# Fitting a minibinder to the helical face of an Hpt domain

How does a small protein hold on to a surface where exposed leucines lie between long, positively charged side chains? It must cover the greasy patches while leaving each nearby charge with a partner or access to water. This is the problem posed by our target, an Hpt domain-containing protein from Sphingomonadales. All structures and binding outcomes here come from computation, and none has been measured.

Target sequence: MALVRPSASSRRCAMQDVDQQRIAQLLTLLGEERLLALGEQFAAALRDLPTQPPAHIGEILHRLKGSAASLGFPGIAGHLAAAEIGDYQLPQLAGHADGIAPCLLAAIHEASRQR

Starting minibinder, 94 residues: MTNADLFESFAEDFLERFDESGDPEDLRAHFRRLGKLVSQDDFSDALRDGDILSDEDIEELVELAEDFGESDDDEELREIAEDFKELVEEIANA

Backbone model:
């Protein structure tokens, strides 16, 4: 039996609210390797949110909101803003982590194709 | 990941290019693109919103980028690159 590999569609970005222009700027300034590494650090921070001490969660959410906006994920920044005031749940935020790398890769490939 | 991590990545990329490349025009274009990015209102707002970057830090980054892009003096270029590294280190240690 052949190993099952994820299809191209299963590796696609499922997010609709990605700032392509921002990611293209970051690609030019950082290169693909550093940009993807930052994306993985951001994804890890999202995954860790449900385990953070309640005393620190407000500060962590605020910092991640800025980081999401800076990396080109304004939709996640909006969810982080809602979580700051209790209108979005931490496990749902953590659930977005797996989408970060595919969305960065898709935006990087789109930026590379247009150049 | 914080915006300080983002700026550490900018600095690492720039300093590797500075150490590996002898072409000042490529470095000027690169640093000018960085200065242009940090000057955009939506990006500078995101930096302020989620991190400890001050208006003064952002203004200094823009000034360093502008000064680097305008200089024809190799020694001055090295001094500006060191100032950029020092600023990033201050941001990372704040």
């Amino acid at each position: 039996m052949a190993l099952v590999r994820p299809s191209a569609s299963s590796r696609r970005c499922a997010m609709q609210d990605v700032d392509q222009q921002r990611i293209a700027q970051l690609l030019t300034l950082l290169g693909e390797e550093r940009l993807l590494a930052l994306g993985e650090q951001f994804a890890a921070a999202l995954r860790d949110l449900p385990t953070q001490p309640p005393a620190h969660i407000g500060e962590i959410l605020h910092r991640l909101k800025g980081s999401a906006a800076s990396l080109g994920f304004p939709g996640i920044a909006g969810h982080l803003a809602a979580a700051e005031i209790g209108d979005y749940q931490l496990p749902q935020l953590a659930g977005h982590a797996d989408g970060i790398a595919p969305c960065l890769l898709a935006a990087i490939h789109e930026a590379s194709r247009q150049r | 990941m914080t915006n300080a991590d983002l700026f550490e990545s900018f600095a690492e990329d720039f300093l590797e290019r500075f150490d590996e490349s002898g072409d000042p025009e490529d470095l000027r274009a690169h640093f000018r693109r960085l200065g242009k990015l940090v000057s955009q209102d939506d990006f500078s707002d995101a930096l302020r919103d989620g991190d400890i970057l001050s208006d003064e830090d952002i203004e200094e980054l823009v000034e360093l980028a502008e000064d680097f892009g305008e200089s024809d003096d190799d020694e001055e270029l090295r001094e500006i690159a060191e100032d950029f590294k020092e600023l990033v280190e201050e941001i990372a240690n704040a």

Each mutant is made from the baseline, the best design so far, and compared with it. Mutations are always in the binder, and the partners they touch belong to the target.

## S9->A and D13->A

In the binder's first helix, S9 grazes the target's L30, R34 and L38, while D13 rests against L30 and R34 and forms a salt bridge with the arginine.

Between baseline and mutant, neither is predicted to be clearly the better binder, so the baseline stays. A9 settles against L38, and A13 keeps the nonpolar contacts without the bridge. Better packing may offset the lost charge pair, or the binder's E12 and E16 may satisfy R34 well enough.

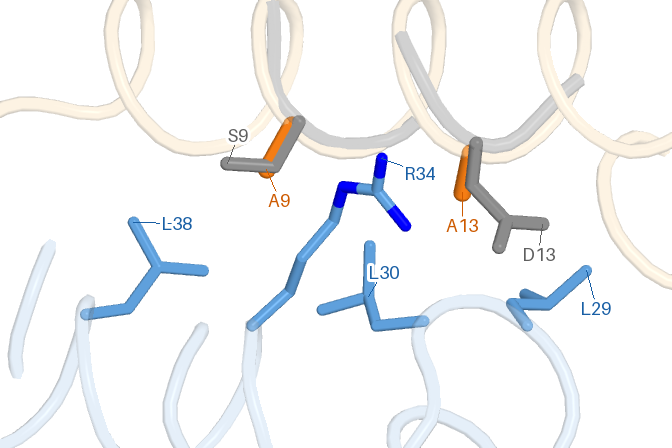
D13->A and S9->A near L30, R34 and L38, with old side chains gray, new ones orange and target residues blue. In every panel, a dashed line is a polar contact in that particular model; the text follows the consensus of the predictions, so the two can differ.

## E16->I and D49->E

E16, also in helix 1, pairs with the target's R34. The loop residue D49 lies against K65 and makes a backbone hydrogen bond to H62.

Predicted binding is severely impaired. E49 keeps the old contacts and adds a salt bridge to K65, but I16 only brushes R34. The lost charge at position 16 is a plausible cause, although the mutations are not tested separately.

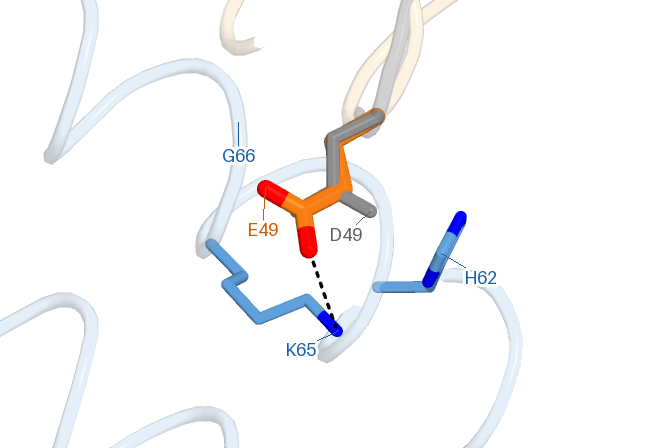
D49->E beside the target's H62, K65 and G66.

## S9->P, E12->Q and D49->N

S9 sits at the edge of the target's leucines, E12 bridges to R34, and D49 meets H62 and K65.

Versus the baseline, this mutant is expected to be a much weaker binder, and the model cannot place it reliably. Two negative charges disappear, and proline, which lacks a backbone NH, may disrupt helix 1.

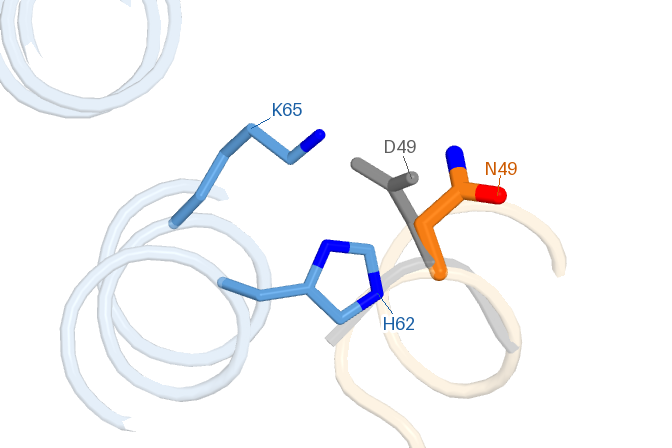
D49->N beside the target's H62 and K65.

## L34->F, L37->A and D42->T

In helix 2, L34 and L37 both cover the target's L29, with L37 also reaching R22 and Q25. D42, in helix 3, forms a salt bridge with R22.

The combination is predicted to be a major setback, with no dependable bound structure. Enlarging one leucine and truncating the other could spoil the fit around L29, while threonine gives R22 no countercharge.

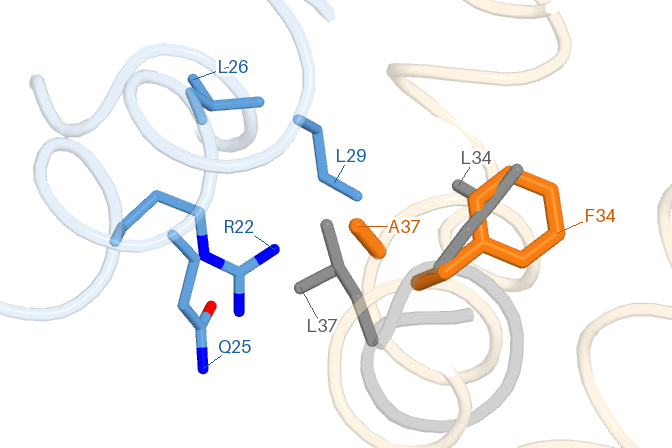
L37->A and L34->F near the target's R22, Q25, L26 and L29.

## L37->M and D42->T

This mutant leaves L34 alone, changing L37 over the target's R22, Q25 and L29, and D42 opposite R22.

The computed effect on binding is strongly unfavorable, and the pose is again uncertain. Methionine is a mild substitute for leucine, so suspicion falls on D42->T, which the previous mutant shares. That remains an inference, since position 37 changes in both.

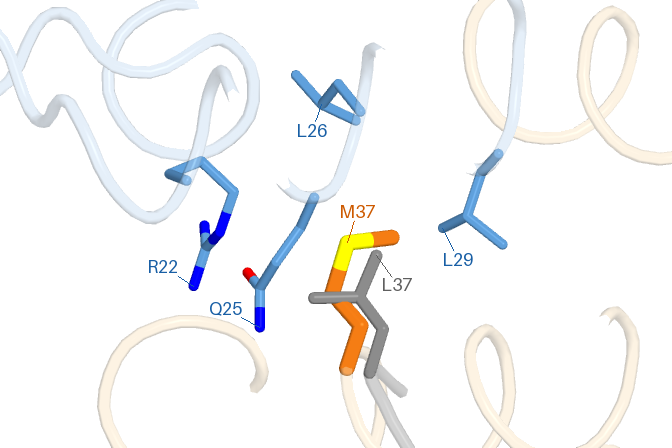
L37->M near the target's R22, Q25, L26 and L29.

## E16->V, R17->L and D49->E

E16 is an acidic partner of the target's R34, its neighbor R17 just reaches T28, and D49 adjoins H62 and K65.

These mutations sharply impair predicted binding and leave no trustworthy pose. A hydrophobic residue at position 16 cannot pair with R34, but both mutants that try one also carry D49->E, so the effects cannot be separated.

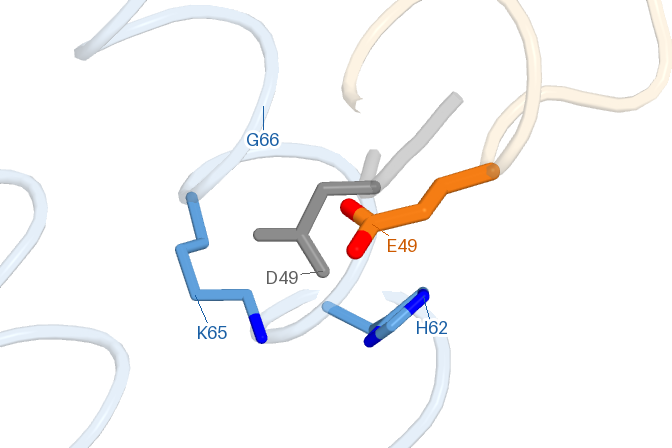
D49->E with the target's H62, K65 and G66.

## E12->F, R33->A and L34->H

E12 pairs with the target's R34, while R33 and L34 in helix 2 lean on T28 and L29, respectively.

Of the two designs, the baseline is by far the better predicted binder, and the mutant's placement is unresolved. Histidine may be too polar a cover for L29, and the other mutations remove a charge pair and a long side chain.

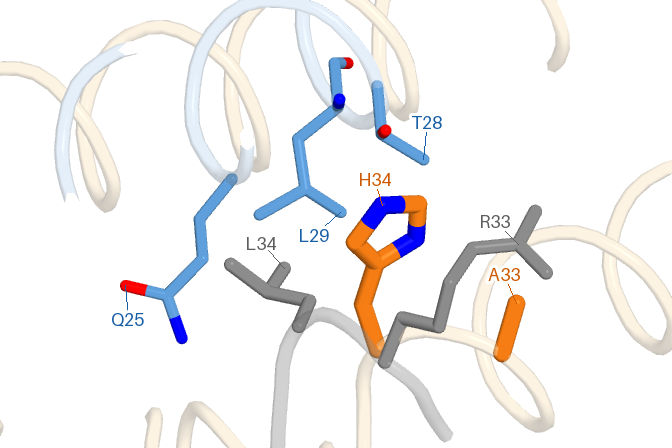
R33->A and L34->H overlaid on the baseline pose, near the target's Q25, T28 and L29.

## L6->P and R33->E

L6, in helix 1, lightly contacts the target's L26, L30, L38 and S70. R33 lies along T28.

Modelled binding deteriorates badly, with no well-defined complex. Proline could distort the start of the helix, and reversing the charge at position 33 adds another acid to an already acidic binder.

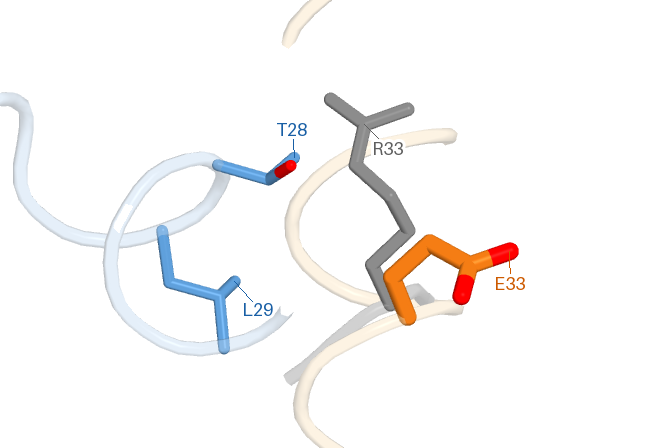
R33->E overlaid on the baseline pose, near the target's T28 and L29.

## E12->D and D13->E

Both acids form salt bridges with the target's R34, and D13 also touches L30. The mutations shorten one by a methylene group and lengthen the other.

The mutant is predicted to be the stronger binder, and it becomes the baseline. D12 largely withdraws from R34, while E13 keeps both the bridge and the packing. Elsewhere, the binder's R17 gains a hydrogen bond to the backbone of T28, and L37 loses contact with Q25. Glutamate's extra reach may suit a position that must lie over a leucine and meet an arginine.

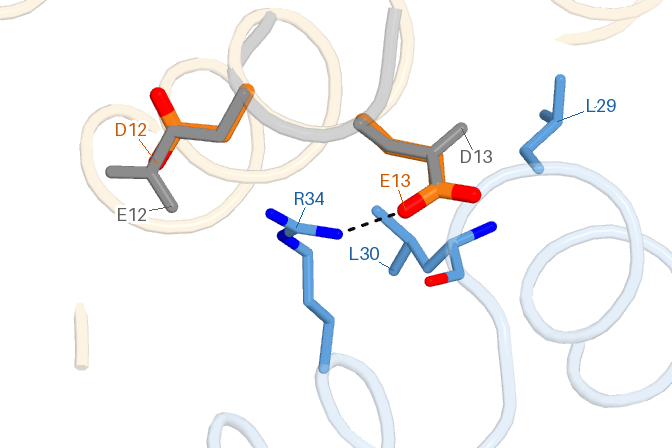
D13->E and E12->D near the target's L29, L30 and R34.

## N3->G, L6->Y and S9->Q

Along helix 1, N3 hydrogen-bonds to the target's S70, L6 skims L26, L30, L38 and S70, and S9 now rests on L38.

These changes amount to a large predicted setback, and no reliable pose emerges. Glycine removes the hydrogen-bonding side chain, while the two bulkier residues may hold the helix away from the target.

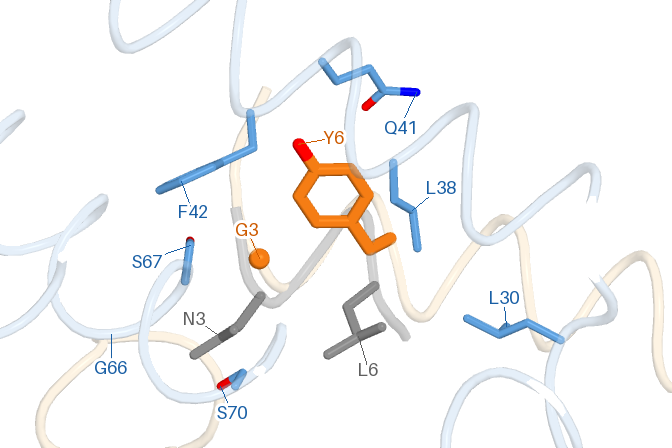
L6->Y and N3->G overlaid on the baseline pose, near the target's L30, L38, S67 and S70.

## F10->I and D12->Q

F10, in helix 1, spans the target's L26, L29 and L30. D12 is only marginally in contact with R34.

The predicted effect is unfavorable. Q12 gains a hydrogen bond to R34, but I10 no longer reaches L26. The binder's L37 regains Q25, while R33 leaves T28. Isoleucine is probably too short to cover the leucine patch as the aromatic ring does.

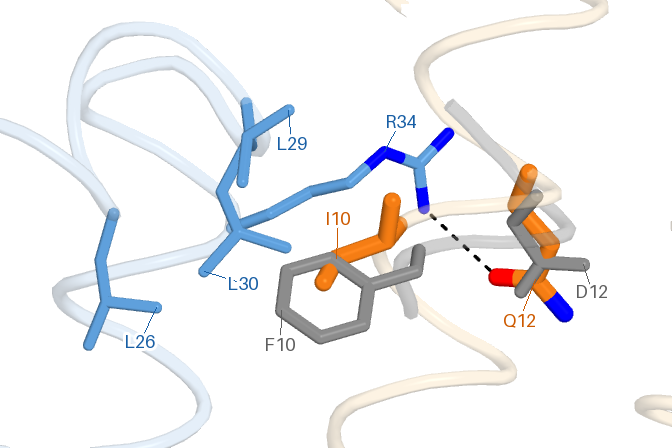
F10->I and D12->Q near the target's L26, L29, L30 and R34.

## E16->D, Q40->E and D42->I

E16 bridges to the target's R34, and the loop residue Q40 hydrogen-bonds to R22 and Q25. D42 pairs with R22 but also sits near the target's negatively charged D19.

Together the mutations greatly weaken computed binding. D16 still bridges to R34, E40 pairs with R22 and keeps Q25, and I42 makes no lasting contact. With so much preserved, the contacts do not explain the size of the drop, though losing D42 is again a suspect.

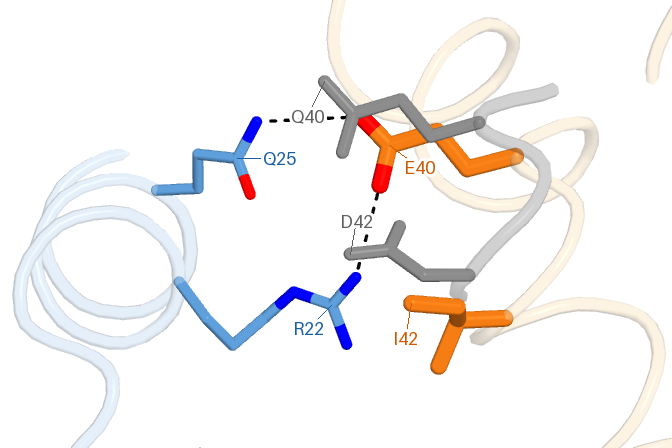
Q40->E and D42->I near the target's R22 and Q25.

## F10->Y, R17->E and A46->V

F10 covers the target's leucine patch, R17 bonds to the backbone of T28, and A46 in helix 3 fits against A69 and S70.

The baseline is the far better predicted binder, and the mutant has no credible pose. Tyrosine may bury a hydroxyl among leucines, glutamate cannot donate arginine's hydrogen bond, and valine may crowd a close fit.

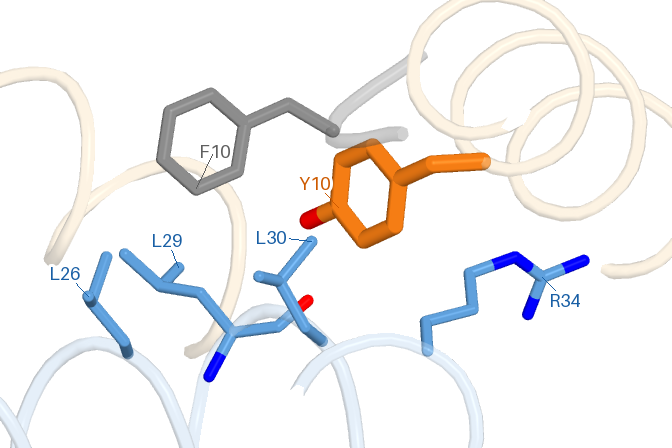
F10->Y overlaid on the baseline pose, near the target's L26, L29, L30 and R34.

## M1->F, Q40->E and D49->T

M1 nestles among the target's L38, Q41, F42, S67 and L71, with a backbone hydrogen bond to S67. Q40 bonds to R22 and Q25, and D49 meets H62 and K65.

Predicted binding is greatly improved, and all three mutations enter the baseline. F1 keeps methionine's packing partners and adds L64, while the backbone bond to S67 now comes from N3. E40 holds only Q25, and T49 lies against K65 and G66 without the H62 bond.

Elsewhere, the binder's I52 reaches R63, L37 trades R22 for Q25, R17 releases T28, and D42 is no longer close to D19. Fuller occupation of the hydrophobic pocket by the ring is an attractive explanation, but no mutant isolates it.

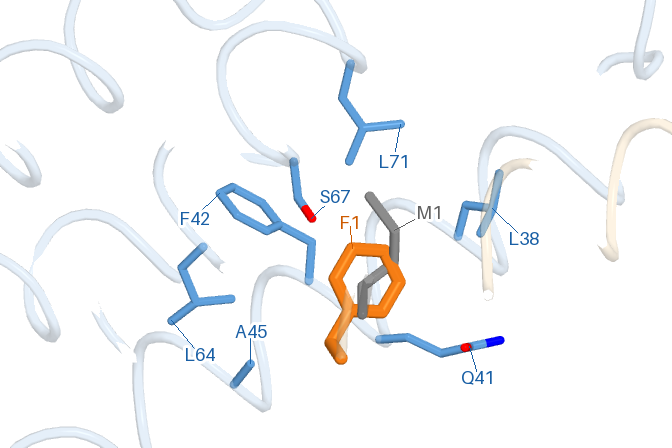
M1->F among the target's L38, Q41, F42, L64, S67 and L71.

## S9->A and F14->L

S9 now lies against the target's R34 and L38. F14, also in helix 1, has no persistent contact with the target.

The mutant is expected to bind much more weakly. A9 keeps only L38, L14 stays off the interface, and L37 regains R22. These small shifts explain little. Since S9->A was tolerated in an earlier background, F14 may matter by supporting the binder's own fold.

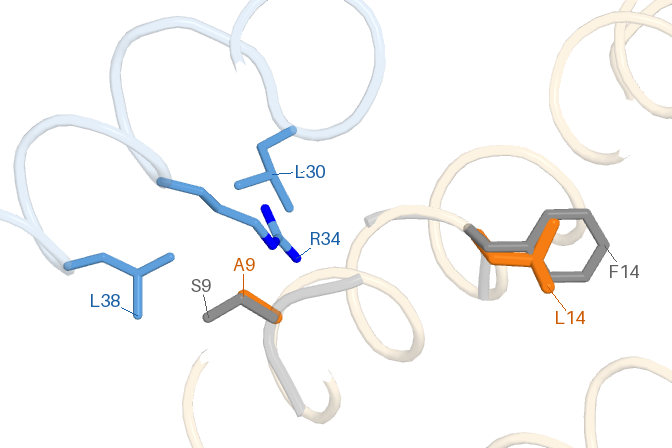
S9->A and F14->L with the target's L30, R34 and L38.

## N3->H, E13->D and G50->Y

N3 hydrogen-bonds to the target's S67 and S70, E13 engages L30 and R34, and the backbone of the loop residue G50 bonds to H62.

This is a severe predicted setback, with the binding mode left uncertain. Histidine may not reproduce asparagine's geometry, aspartate shortens the reach at position 13, and tyrosine may strain a loop shaped around glycine.

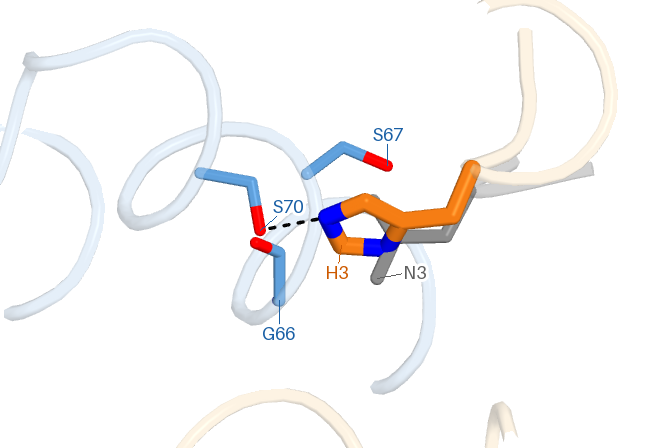
N3->H near the target's G66, S67 and S70.

## F10->Y, D12->E and F43->Q

F10 covers the target's L26, L29 and L30, D12 grazes R34, and F43 in helix 3 contacts R22, L26 and S70.

The modelled effect is highly unfavorable, and no convincing complex forms. E12 merely restores the starting residue, so the likelier cause is adding polar groups at both positions that flank L26.

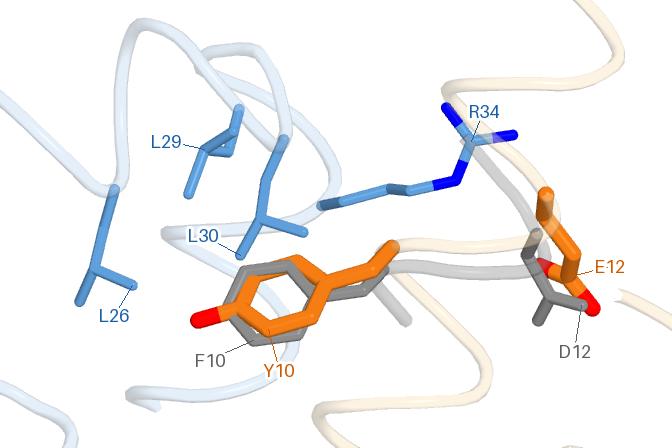
F10->Y and D12->E overlaid on the baseline pose, near the target's L26, L29, L30 and R34.

## L37->F and F43->M

L37 rests on the target's Q25 and L29, and F43 on R22, L26 and S70.

The pair leaves predicted binding about where it was, so the baseline stays. F37 picks up L26 as M43 lets go of it, and the binder's E40 loses its bond to Q25. One hydrophobic side chain apparently compensates for the other.

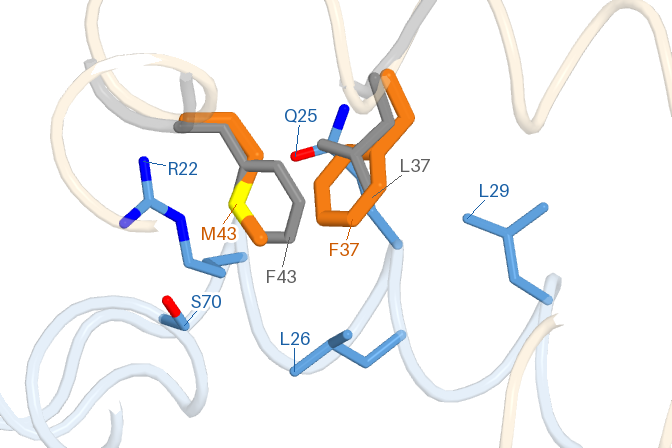
L37->F and F43->M near the target's R22, Q25, L26, L29 and S70.

## The resulting design

The best design carries M1->F, E12->D, D13->E, Q40->E and D49->T. It is predicted to bind far better than the start, with a confidently modelled interface.

Final sequence: FTNADLFESFADEFLERFDESGDPEDLRAHFRRLGKLVSEDDFSDALRTGDILSDEDIEELVELAEDFGESDDDEELREIAEDFKELVEEIANA

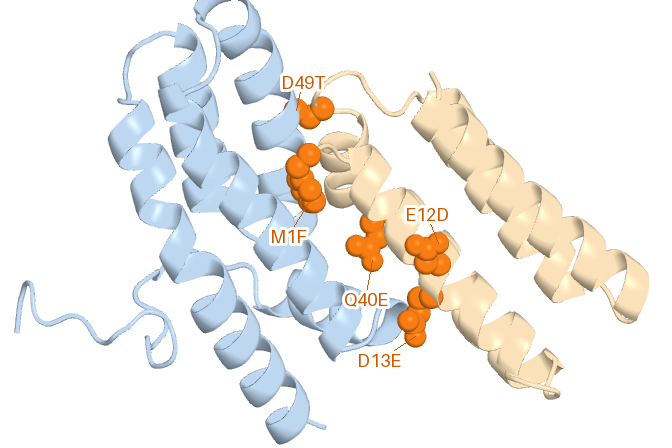
The final complex, with the target pale blue, the binder pale orange and the side chains that differ from the start as orange spheres.

## What this target wants from a binder

The predictions favor hydrophobic cover in two places. The binder's F1 fills the pocket lined by the target's L38, F42, L64 and L71. F10, supported by L34, L37 and F43, covers the patch formed by L26, L29 and L30. Positions 37 and 43 can trade bulk when both stay nonpolar.

Around these patches, the predictions favor glutamates at binder positions 13 and 16 facing the target's R34, and N3 bonding to S67 and S70. Small residues at 46, 49 and 50 follow the target's surface from H62 to S70. Additional salt bridges alone do not ensure better predicted binding.

The changes to avoid are prolines in helix 1, polar groups over the leucines, a smaller residue at position 10, and replacement of E16, F14 or D42. Because mutations always come in groups here, each of these preferences is an inference from combinations.